# Fitting an antibody to a Streptomyces carrier domain

The site on this carrier domain-containing protein, from an unclassified Streptomyces, posed a problem of mixed chemistry. Its largely helical surface set aromatic rings and leucines beside acids, an arginine and glutamines. An antibody Fv had to cover the greasy side chains without stranding their polar neighbours away from water or a partner.

Target sequence: MSVSKQAFTDERAPYDEFMKELWAEVLGVEIDYDRGFLDNGGDSFRAVQIVNRVFEETGKEIDYLDVLEAQSPGALSRLLASAPSGR

Starting Fv: VH: QVQLKESGPGLVAPSQSLSITCTVSGFDLSIQAAHWVRQPPGKGLEWLGIILDDGLTFYDSALMSRLSISKDNSKSQVFLKMNSLQSTDTAMYYCASLPGYSKVDDDYWGQGTLVTVSA VL: DVLMTQTPLSLPVSLGDQASISCRSSQILSYGNSNVFLEWYLQKPGQSPKLLIYKASNRASGVPDRFSGSGSGTDFTLKISGVEAEDLGVYYCFQNFGISLTFGGGTQLEIK

Modelled complex:
Amino acid sequence: MSVSKQAFTDERAPYDEFMKELWAEVLGVEIDYDRGFLDNGGDSFRAVQIVNRVFEETGKEIDYLDVLEAQSPGALSRLLASAPSGR
Amino acid sequence: QVQLKESGPGLVAPSQSLSITCTVSGFDLSIQAAHWVRQPPGKGLEWLGIILDDGLTFYDSALMSRLSISKDNSKSQVFLKMNSLQSTDTAMYYCASLPGYSKVDDDYWGQGTLVTVSA
Amino acid sequence: DVLMTQTPLSLPVSLGDQASISCRSSQILSYGNSNVFLEWYLQKPGQSPKLLIYKASNRASGVPDRFSGSGSGTDFTLKISGVEAEDLGVYYCFQNFGISLTFGGGTQLEIK
């Protein structure tokens, strides 16, 4: 049995695939994973949609300005990993 | 071909409510956002609010306590309601599809509907 | 809320003149290299508004190249080289950053 990529993924980037899929769904375009939310065609309203979906799926609260300023889906995934739960 | 058309009451008495319907064709409201904008006679444009594809709404901060935007995707209609009308609410009211966030390259506006608030 | 201040309020010109319209925002509207949340609209007499410029400097479809937009940060300019009769009307800047969007007060372009 090989060492699971899932174990490394769970510790390093637990929300990477979630965030990539979420950006694609909300923006309705193919996402360049090396570019930020705005550079992928995002805006403030779509950023609020991201915030709402993140809360629905994870219970965590993030600021839509953090979404707007995110330089990649991965950067936002890492911010989400450290974000507090809304409890 | 995209078209938007507003239908409103024309003349309304003060303190009553305004209801305007925007009928949209050539676009799918389940993937397109819609804006409301008004223009008092002889004055500038005033953004009122937006309804997104998923139904989320945002409003001008000064008017938000009196405004409500809703839609019916199956009828291709967007609705504006404004409570507690005053004479300063007399304006041409437009619905519009604006660029950047509706995933269209161009803007589209209705021809507008005049609402006069007068006793 | 973002305050949008246009100057001048009225701009009388002769046909063929260059016109310049200024828009200043109370908040930075440019983010990174290509993310600029500033548009220009023209409203001709008796008509609905129509987009001229998006992202501060990109002409909308069908807009003649005598229209040019520039600026960044909080200061934006619309220039019209060689004003024609069809250009008369009211010009509005519009910010679309944030969740409360704002038009400028308008600039009326009119013949002397």

Nothing was measured at the bench: all structures and effects on binding were computed predictions. Numbering runs sequentially along each chain. Antibody residues carry VH or VL, and unprefixed residues belong to the target. Each mutant was compared with its parent, the best design up to that point.

## VH L56F

VH L56, in CDR-H2, only grazed V48, Q49 and N52. With phenylalanine there, the modelled complex seemed far more loosely bound. No reliable pose emerged, so the contacts offered no explanation, though the rigid ring may have been hard to accommodate.

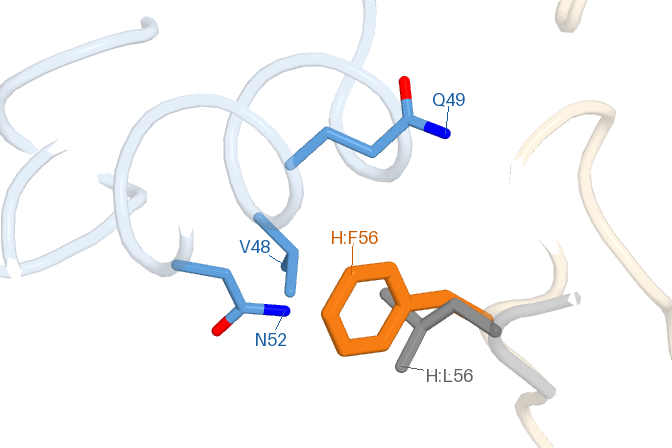
VH L56F laid onto the parent's pose near target V48, Q49 and N52, with the old side chain gray, the new one orange and target residues blue. Each close-up shows one of several predicted models, with close polar atoms joined by dashes; the description keeps to bonds found in a majority of the models.

## VH Q32N, VH D53R and VL I99P

VH Q32 had no steady partner, VH D53 formed a salt bridge with R46 and a hydrogen bond to Q49, and VL I99 lay against F45 and Y64. The parent was predicted to remain much the better binder. The mutant could not be placed with confidence. Reversing a charge beside R46 was a plausible cause, but the three mutations could not be separated.

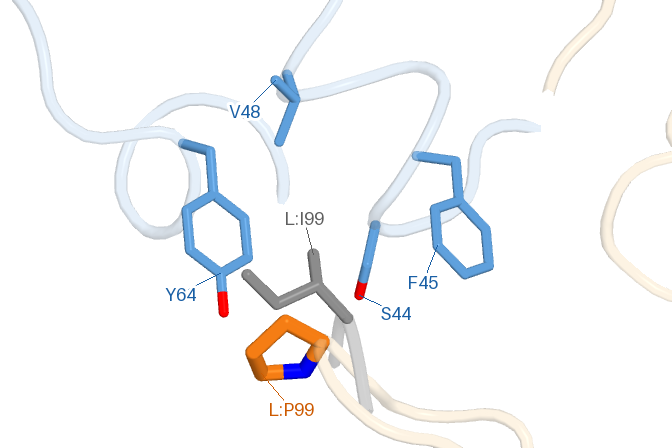
VL I99P laid onto the parent's pose, with target S44, F45, V48 and Y64.

## VL F37W and VL I99V

VL F37 rested on L38, and VL I99 on F45 and Y64. With one enlarged and the other shortened, the mutant ranked far below the parent in predicted binding. Its pose was uncertain, leaving it unclear why two conservative mutations cost so much.

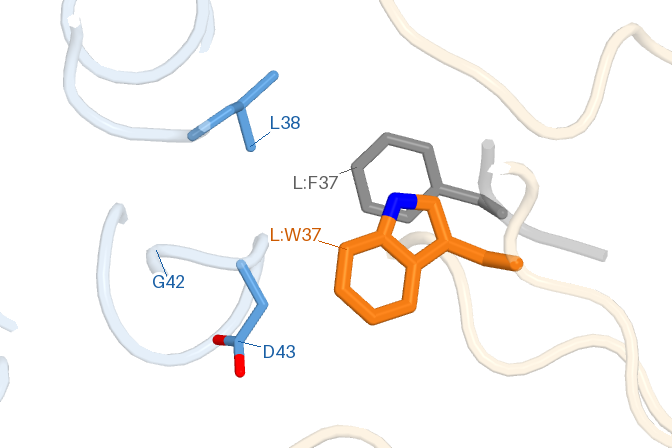
VL F37W beside target L38, G42 and D43.

## VH S102G, VL G32S and VL G98R

Of these positions, only VL G98 had a steady contact, a backbone hydrogen bond to S44. With the three mutations, the computed complex seemed more tightly bound, and this mutant became the parent.

VL S32 lay against L38 and hydrogen-bonded to D39, a natural job for a small hydroxyl where a leucine adjoins an acid. VL R98 traded the S44 bond for contact with L65, while VH G102 just brushed R46. Elsewhere, VL Y31 settled onto L68 and E69, VH Y101 met R46, and VL N35 left L38. Broader coverage probably helped, though no single mutation could take the credit.

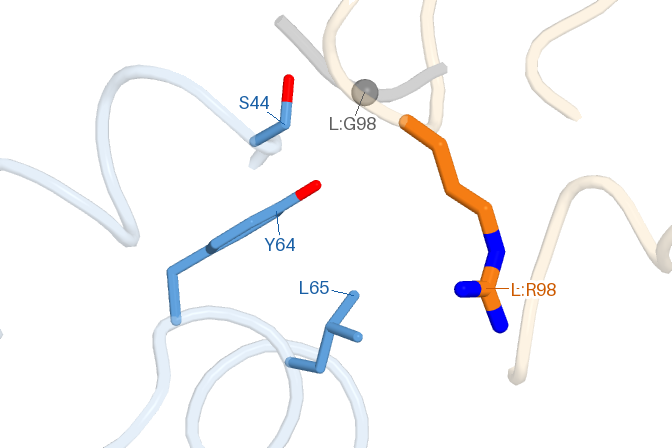
VL G98R with target S44, Y64 and L65.

## VH D53R, VH F58L and VL F97L

In the new parent, VH D53 only skimmed Q49, VH F58 covered F45 and V48, and VL F97 spanned L38 and L68. The parent was expected to stay the better binder by a wide margin.

The pose shifted. VH L58 kept its partners, but VH R53 merely grazed E25 and V26, and VL L97 made only faint contact with S44, Y64 and L68. CDR-L1 also lost packing against L38, D43 and L68, suggesting that the fit had loosened broadly.

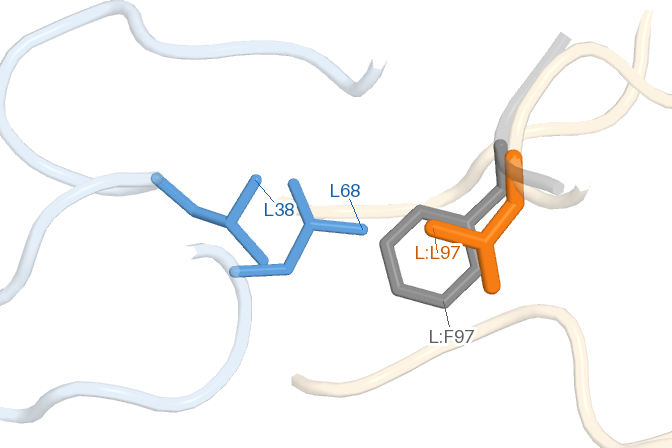
VL F97L with target L38 and L68.

## VH D53R

Here the aspartate that skimmed Q49 was replaced on its own. The mutant was predicted to rank far below the parent as a binder, and had no dependable pose. This mutation was therefore damaging by itself, perhaps because it brought a long, positive side chain near R46.

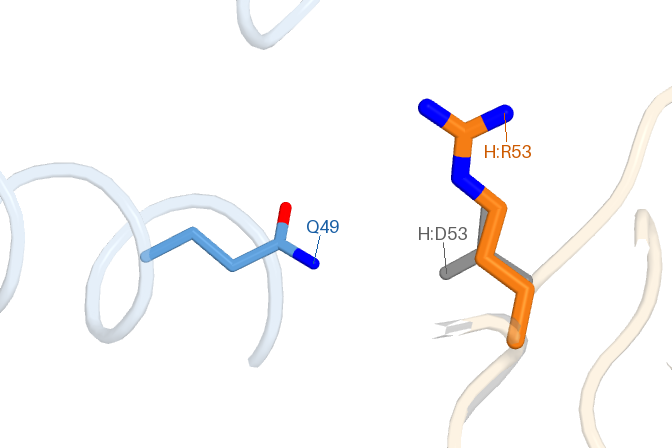
VH D53R laid onto the parent's pose beside target Q49.

## VH Y101G and VL N96T

VH Y101 leaned on F45 and R46 and hydrogen-bonded to Q49, whereas VL N96 hardly reached S44. With both mutations, the modelled complex seemed more tightly bound, and the pair was carried forward.

VH G101 now hydrogen-bonded to R46 through its backbone, and VL T96 still only brushed S44. Glycine may have freed CDR-H3 to bring its main chain up to the arginine, although a contribution from the threonine could not be excluded.

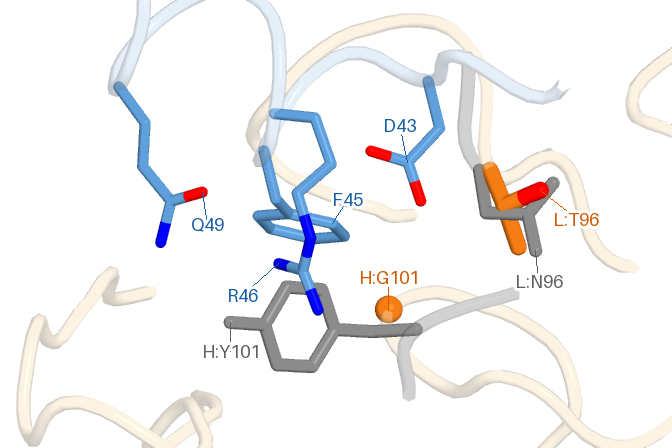
VH Y101G and VL N96T, with target D43, F45, R46 and Q49.

## VH L52H

VH L52 sat against the F45 ring. Set against the histidine mutant, the parent was predicted to be the better binder. VH H52 still touched F45, so the difference probably lay in the quality of the contact, a polar imidazole suiting that ring less well than leucine.

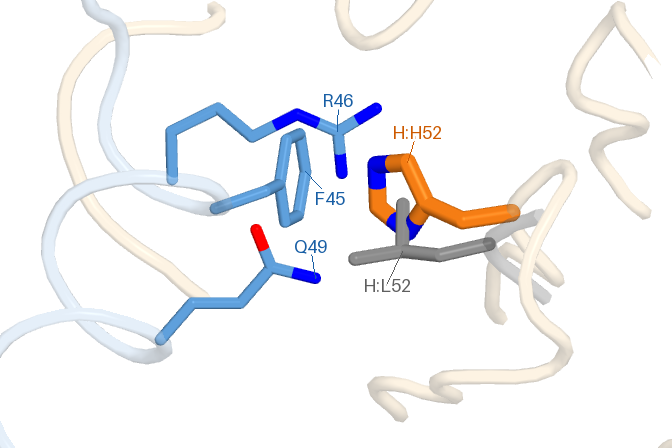
VH L52H near target F45, R46 and Q49.

## VH D53E and VL R98Q

In this parent, VH D53 was again paired with R46, and VL R98 lay along L65. The double mutant fell far below the parent in computed binding, with no trustworthy pose. Keeping the acid's charge was not enough here, but either mutation could have been responsible.

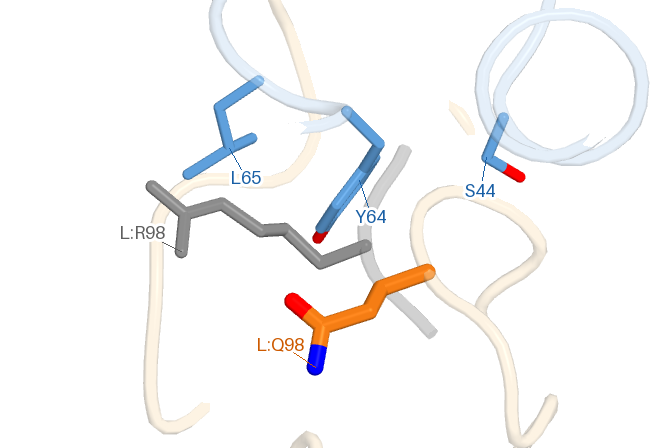
VL R98Q with target S44, Y64 and L65.

## VH L52S, VL N35Y and VL F97W

VH L52 touched F45, and VL N35 hydrogen-bonded to the backbone of L38. VL F97 covered L38 and L68 while its own backbone bonded to S44. With these mutations, the predicted complex seemed far more loosely bound. Its geometry was unresolved, so lost cover on F45 and crowding by the larger rings remained guesses.

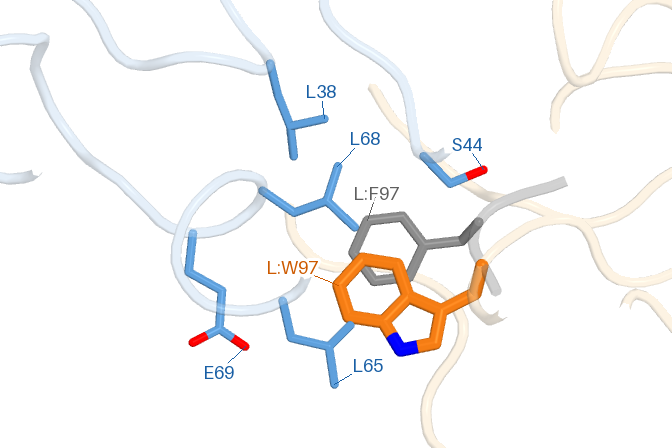
VL F97W among target L38, S44, L65, L68 and E69.

## VL R98Y

VL R98 rested on L65. With tyrosine in its place, the parent was expected to remain the better binder. VL Y98 also reached L65, but neighbouring VL F97 lost its backbone hydrogen bond to S44. Arginine's flexible stem may have met the leucine with less disturbance to CDR-L3.

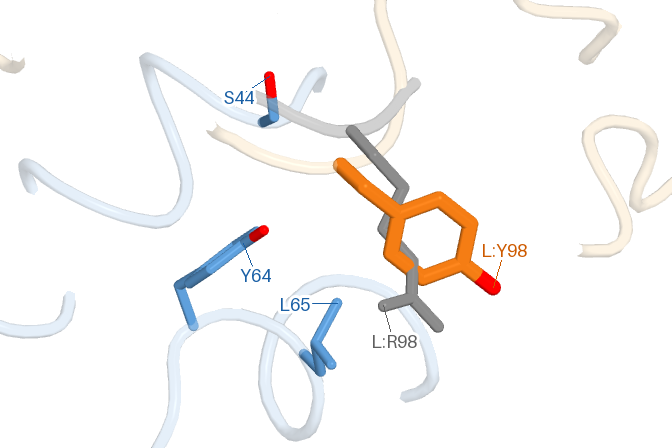
VL R98Y with target S44, Y64 and L65.

## VH G100Q, VL Y31R and VL L101I

VH G100 grazed F45, VL Y31 lay across L38, L68 and E69, and VL L101 pressed on F45. The mutant's predicted binding ranked far below the parent's.

Several new contacts looked attractive: VH Q100 hydrogen-bonded to D43, VL R31 formed a salt bridge with E69, and the VL T96 backbone bonded to S44. VL I101 kept F45. However, position VL 31 no longer covered the leucines, VL S32 lost L38 and D39, and VL F97 lost L38. The polar gains apparently could not repay those losses.

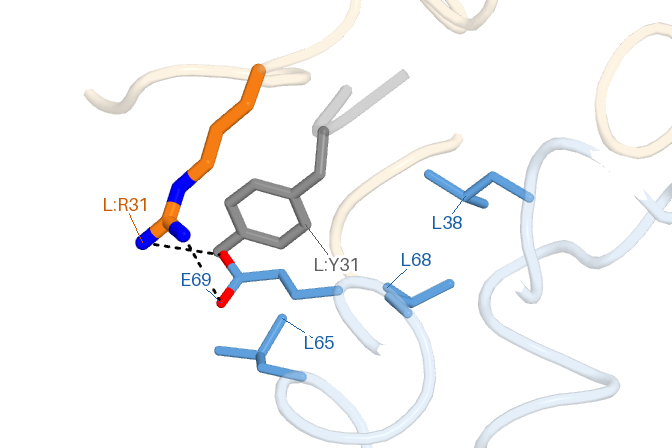
VL Y31R with target L38, L65, L68 and E69.

## VH I50N, VH L52R and VL F97L

VH I50 and VH L52 both lay against F45, and VL F97 bridged L38 and L68. With all three replaced, the computed complex seemed much more loosely bound.

Both new VH residues still touched F45, and VH R52 added a salt bridge to D43. VL L97 kept the backbone bond to S44 but lost both leucines, while VL Y31 left L68 and VL S32 left L38 and D39. More polar surroundings for F45 and thinner cover on the leucines could each have contributed.

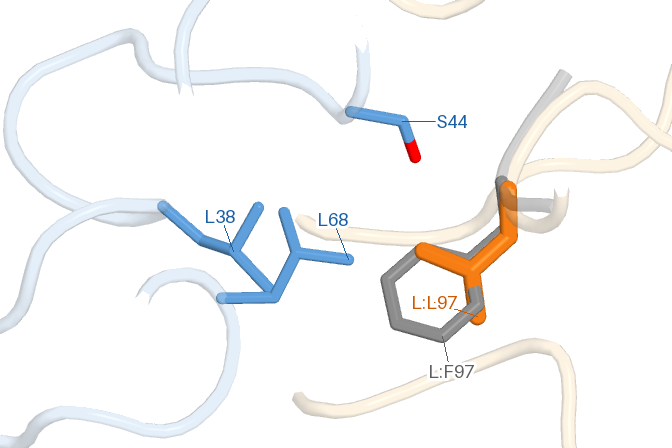
VL F97L with target L38, S44 and L68.

## VH G101S and VL F37Y

The VH G101 backbone bonded to R46, and VL F37 rested on L38 and D43. The parent was predicted to be by far the better binder. VL Y37 kept its contacts and added a hydrogen bond to the G42 backbone, but VH S101 lost the R46 bond and only brushed D43 and F45. That loss was the more obvious suspect, though neither mutation was tested alone.

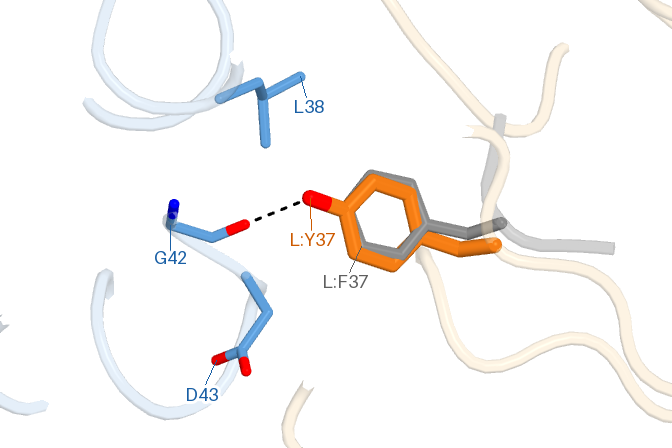
VL F37Y beside target L38, G42 and D43.

## VH L56N, VL Y31W and VL T96S

VH L56 lightly touched V48, Q49 and N52, VL Y31 covered L38, L68 and E69, and VL T96 skimmed S44. The mutant ranked far below the parent in modelled binding.

VL W31 kept L68 and E69 but not L38, VH N56 grazed only N52, and VL S96 still skimmed S44. Elsewhere, VL R98 came off L65 and VH K103 approached R46. Lost packing and repulsion between those positive charges may both have mattered.

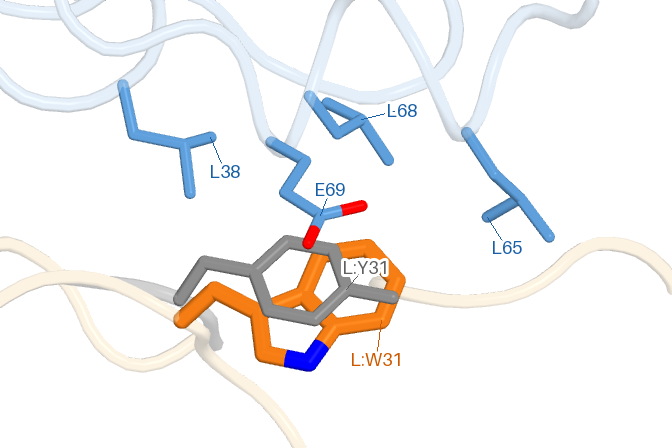
VL Y31W with target L38, L65, L68 and E69.

## VH D54N

VH D54 hydrogen-bonded to Q49. With asparagine there, the predicted complex seemed more tightly bound, and the mutant became the parent. VH N54 kept the bond, and VH L56 now settled against Q49. A neutral glutamine needs no countercharge, so the amide probably supplied the hydrogen bond at a lower cost in shedding water.

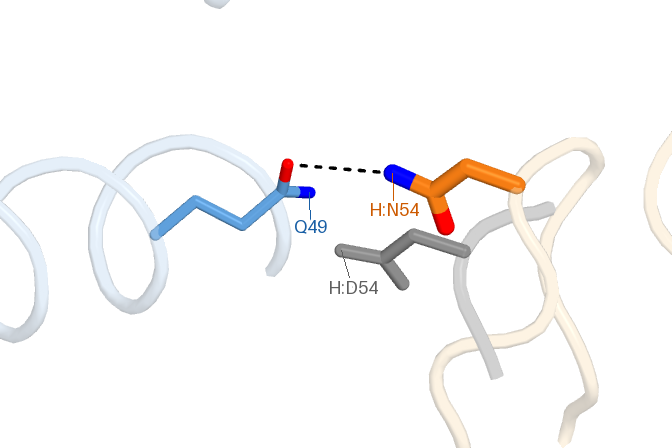
VH D54N beside target Q49.

## VL I99P and VL L101A

VL I99 touched S44 and F45 and made a backbone hydrogen bond to Y64, while VL L101 lay against F45. The parent was expected to remain the better binder.

VL P99 met S44, V48 and Y64 without that bond, and VL A101 had no steady contact. VH W47 picked up F45, VH L52 met R46 and VL N35 met L38, but VL S32 lost L38 and D39, and VL F97 lost L38. The rearrangement seemingly failed to make up for withdrawing both side chains from F45.

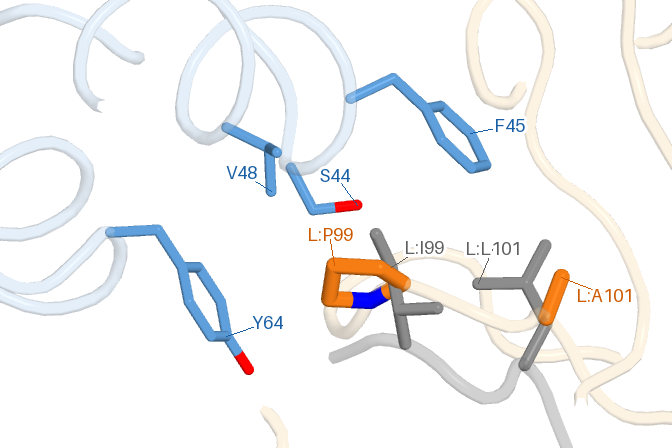
VL I99P and VL L101A, with target S44, F45, V48 and Y64.

## The resulting Fv and the target's preferences

The best design combined VH D54N, VH Y101G and VH S102G with VL G32S, VL N96T and VL G98R. It was predicted to bind far better than the starting Fv, and its interface was modelled with confidence.

Final Fv: VH: QVQLKESGPGLVAPSQSLSITCTVSGFDLSIQAAHWVRQPPGKGLEWLGIILDNGLTFYDSALMSRLSISKDNSKSQVFLKMNSLQSTDTAMYYCASLPGGGKVDDDYWGQGTLVTVSA VL: DVLMTQTPLSLPVSLGDQASISCRSSQILSYSNSNVFLEWYLQKPGQSPKLLIYKASNRASGVPDRFSGSGSGTDFTLKISGVEAEDLGVYYCFQTFRISLTFGGGTQLEIK

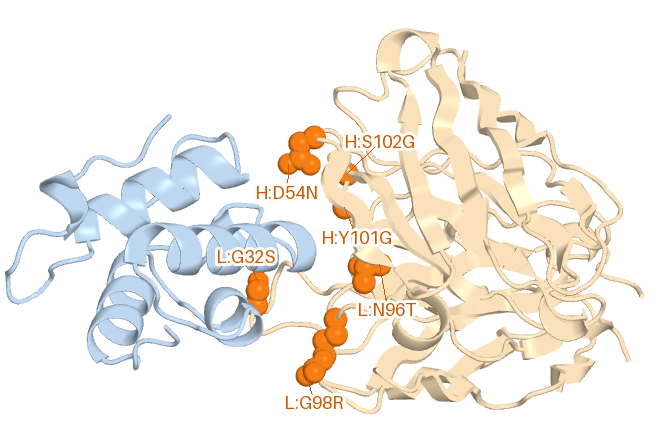
The whole final complex, with the target pale blue, the Fv pale orange and side chains that differ from the start as orange spheres.

The predictions favored a hydrophobic enclosure for F45, built from aliphatic VH I50, VH L52, VL I99 and VL L101 and aromatic VH F58. They also favored rings over L38 and L68, supplied by VL Y31, VL F37 and VL F97, and flexible VL R98 rather than tyrosine against L65.

Around that core, the preferred polar partners were compact: the VH D53 carboxylate and VH G101 backbone for R46, neutral VH N54 for Q49, and VL S32 and VL N35 for D39. The CDR-L3 backbone bonded to S44 and Y64.

The predictions argued against arginine at VH 53, phenylalanine at VH 56 and histidine at VH 52. Less directly, the combined mutants warned against resizing the VL rings, trimming the side chains around F45, or gaining a salt bridge at the expense of hydrophobic cover.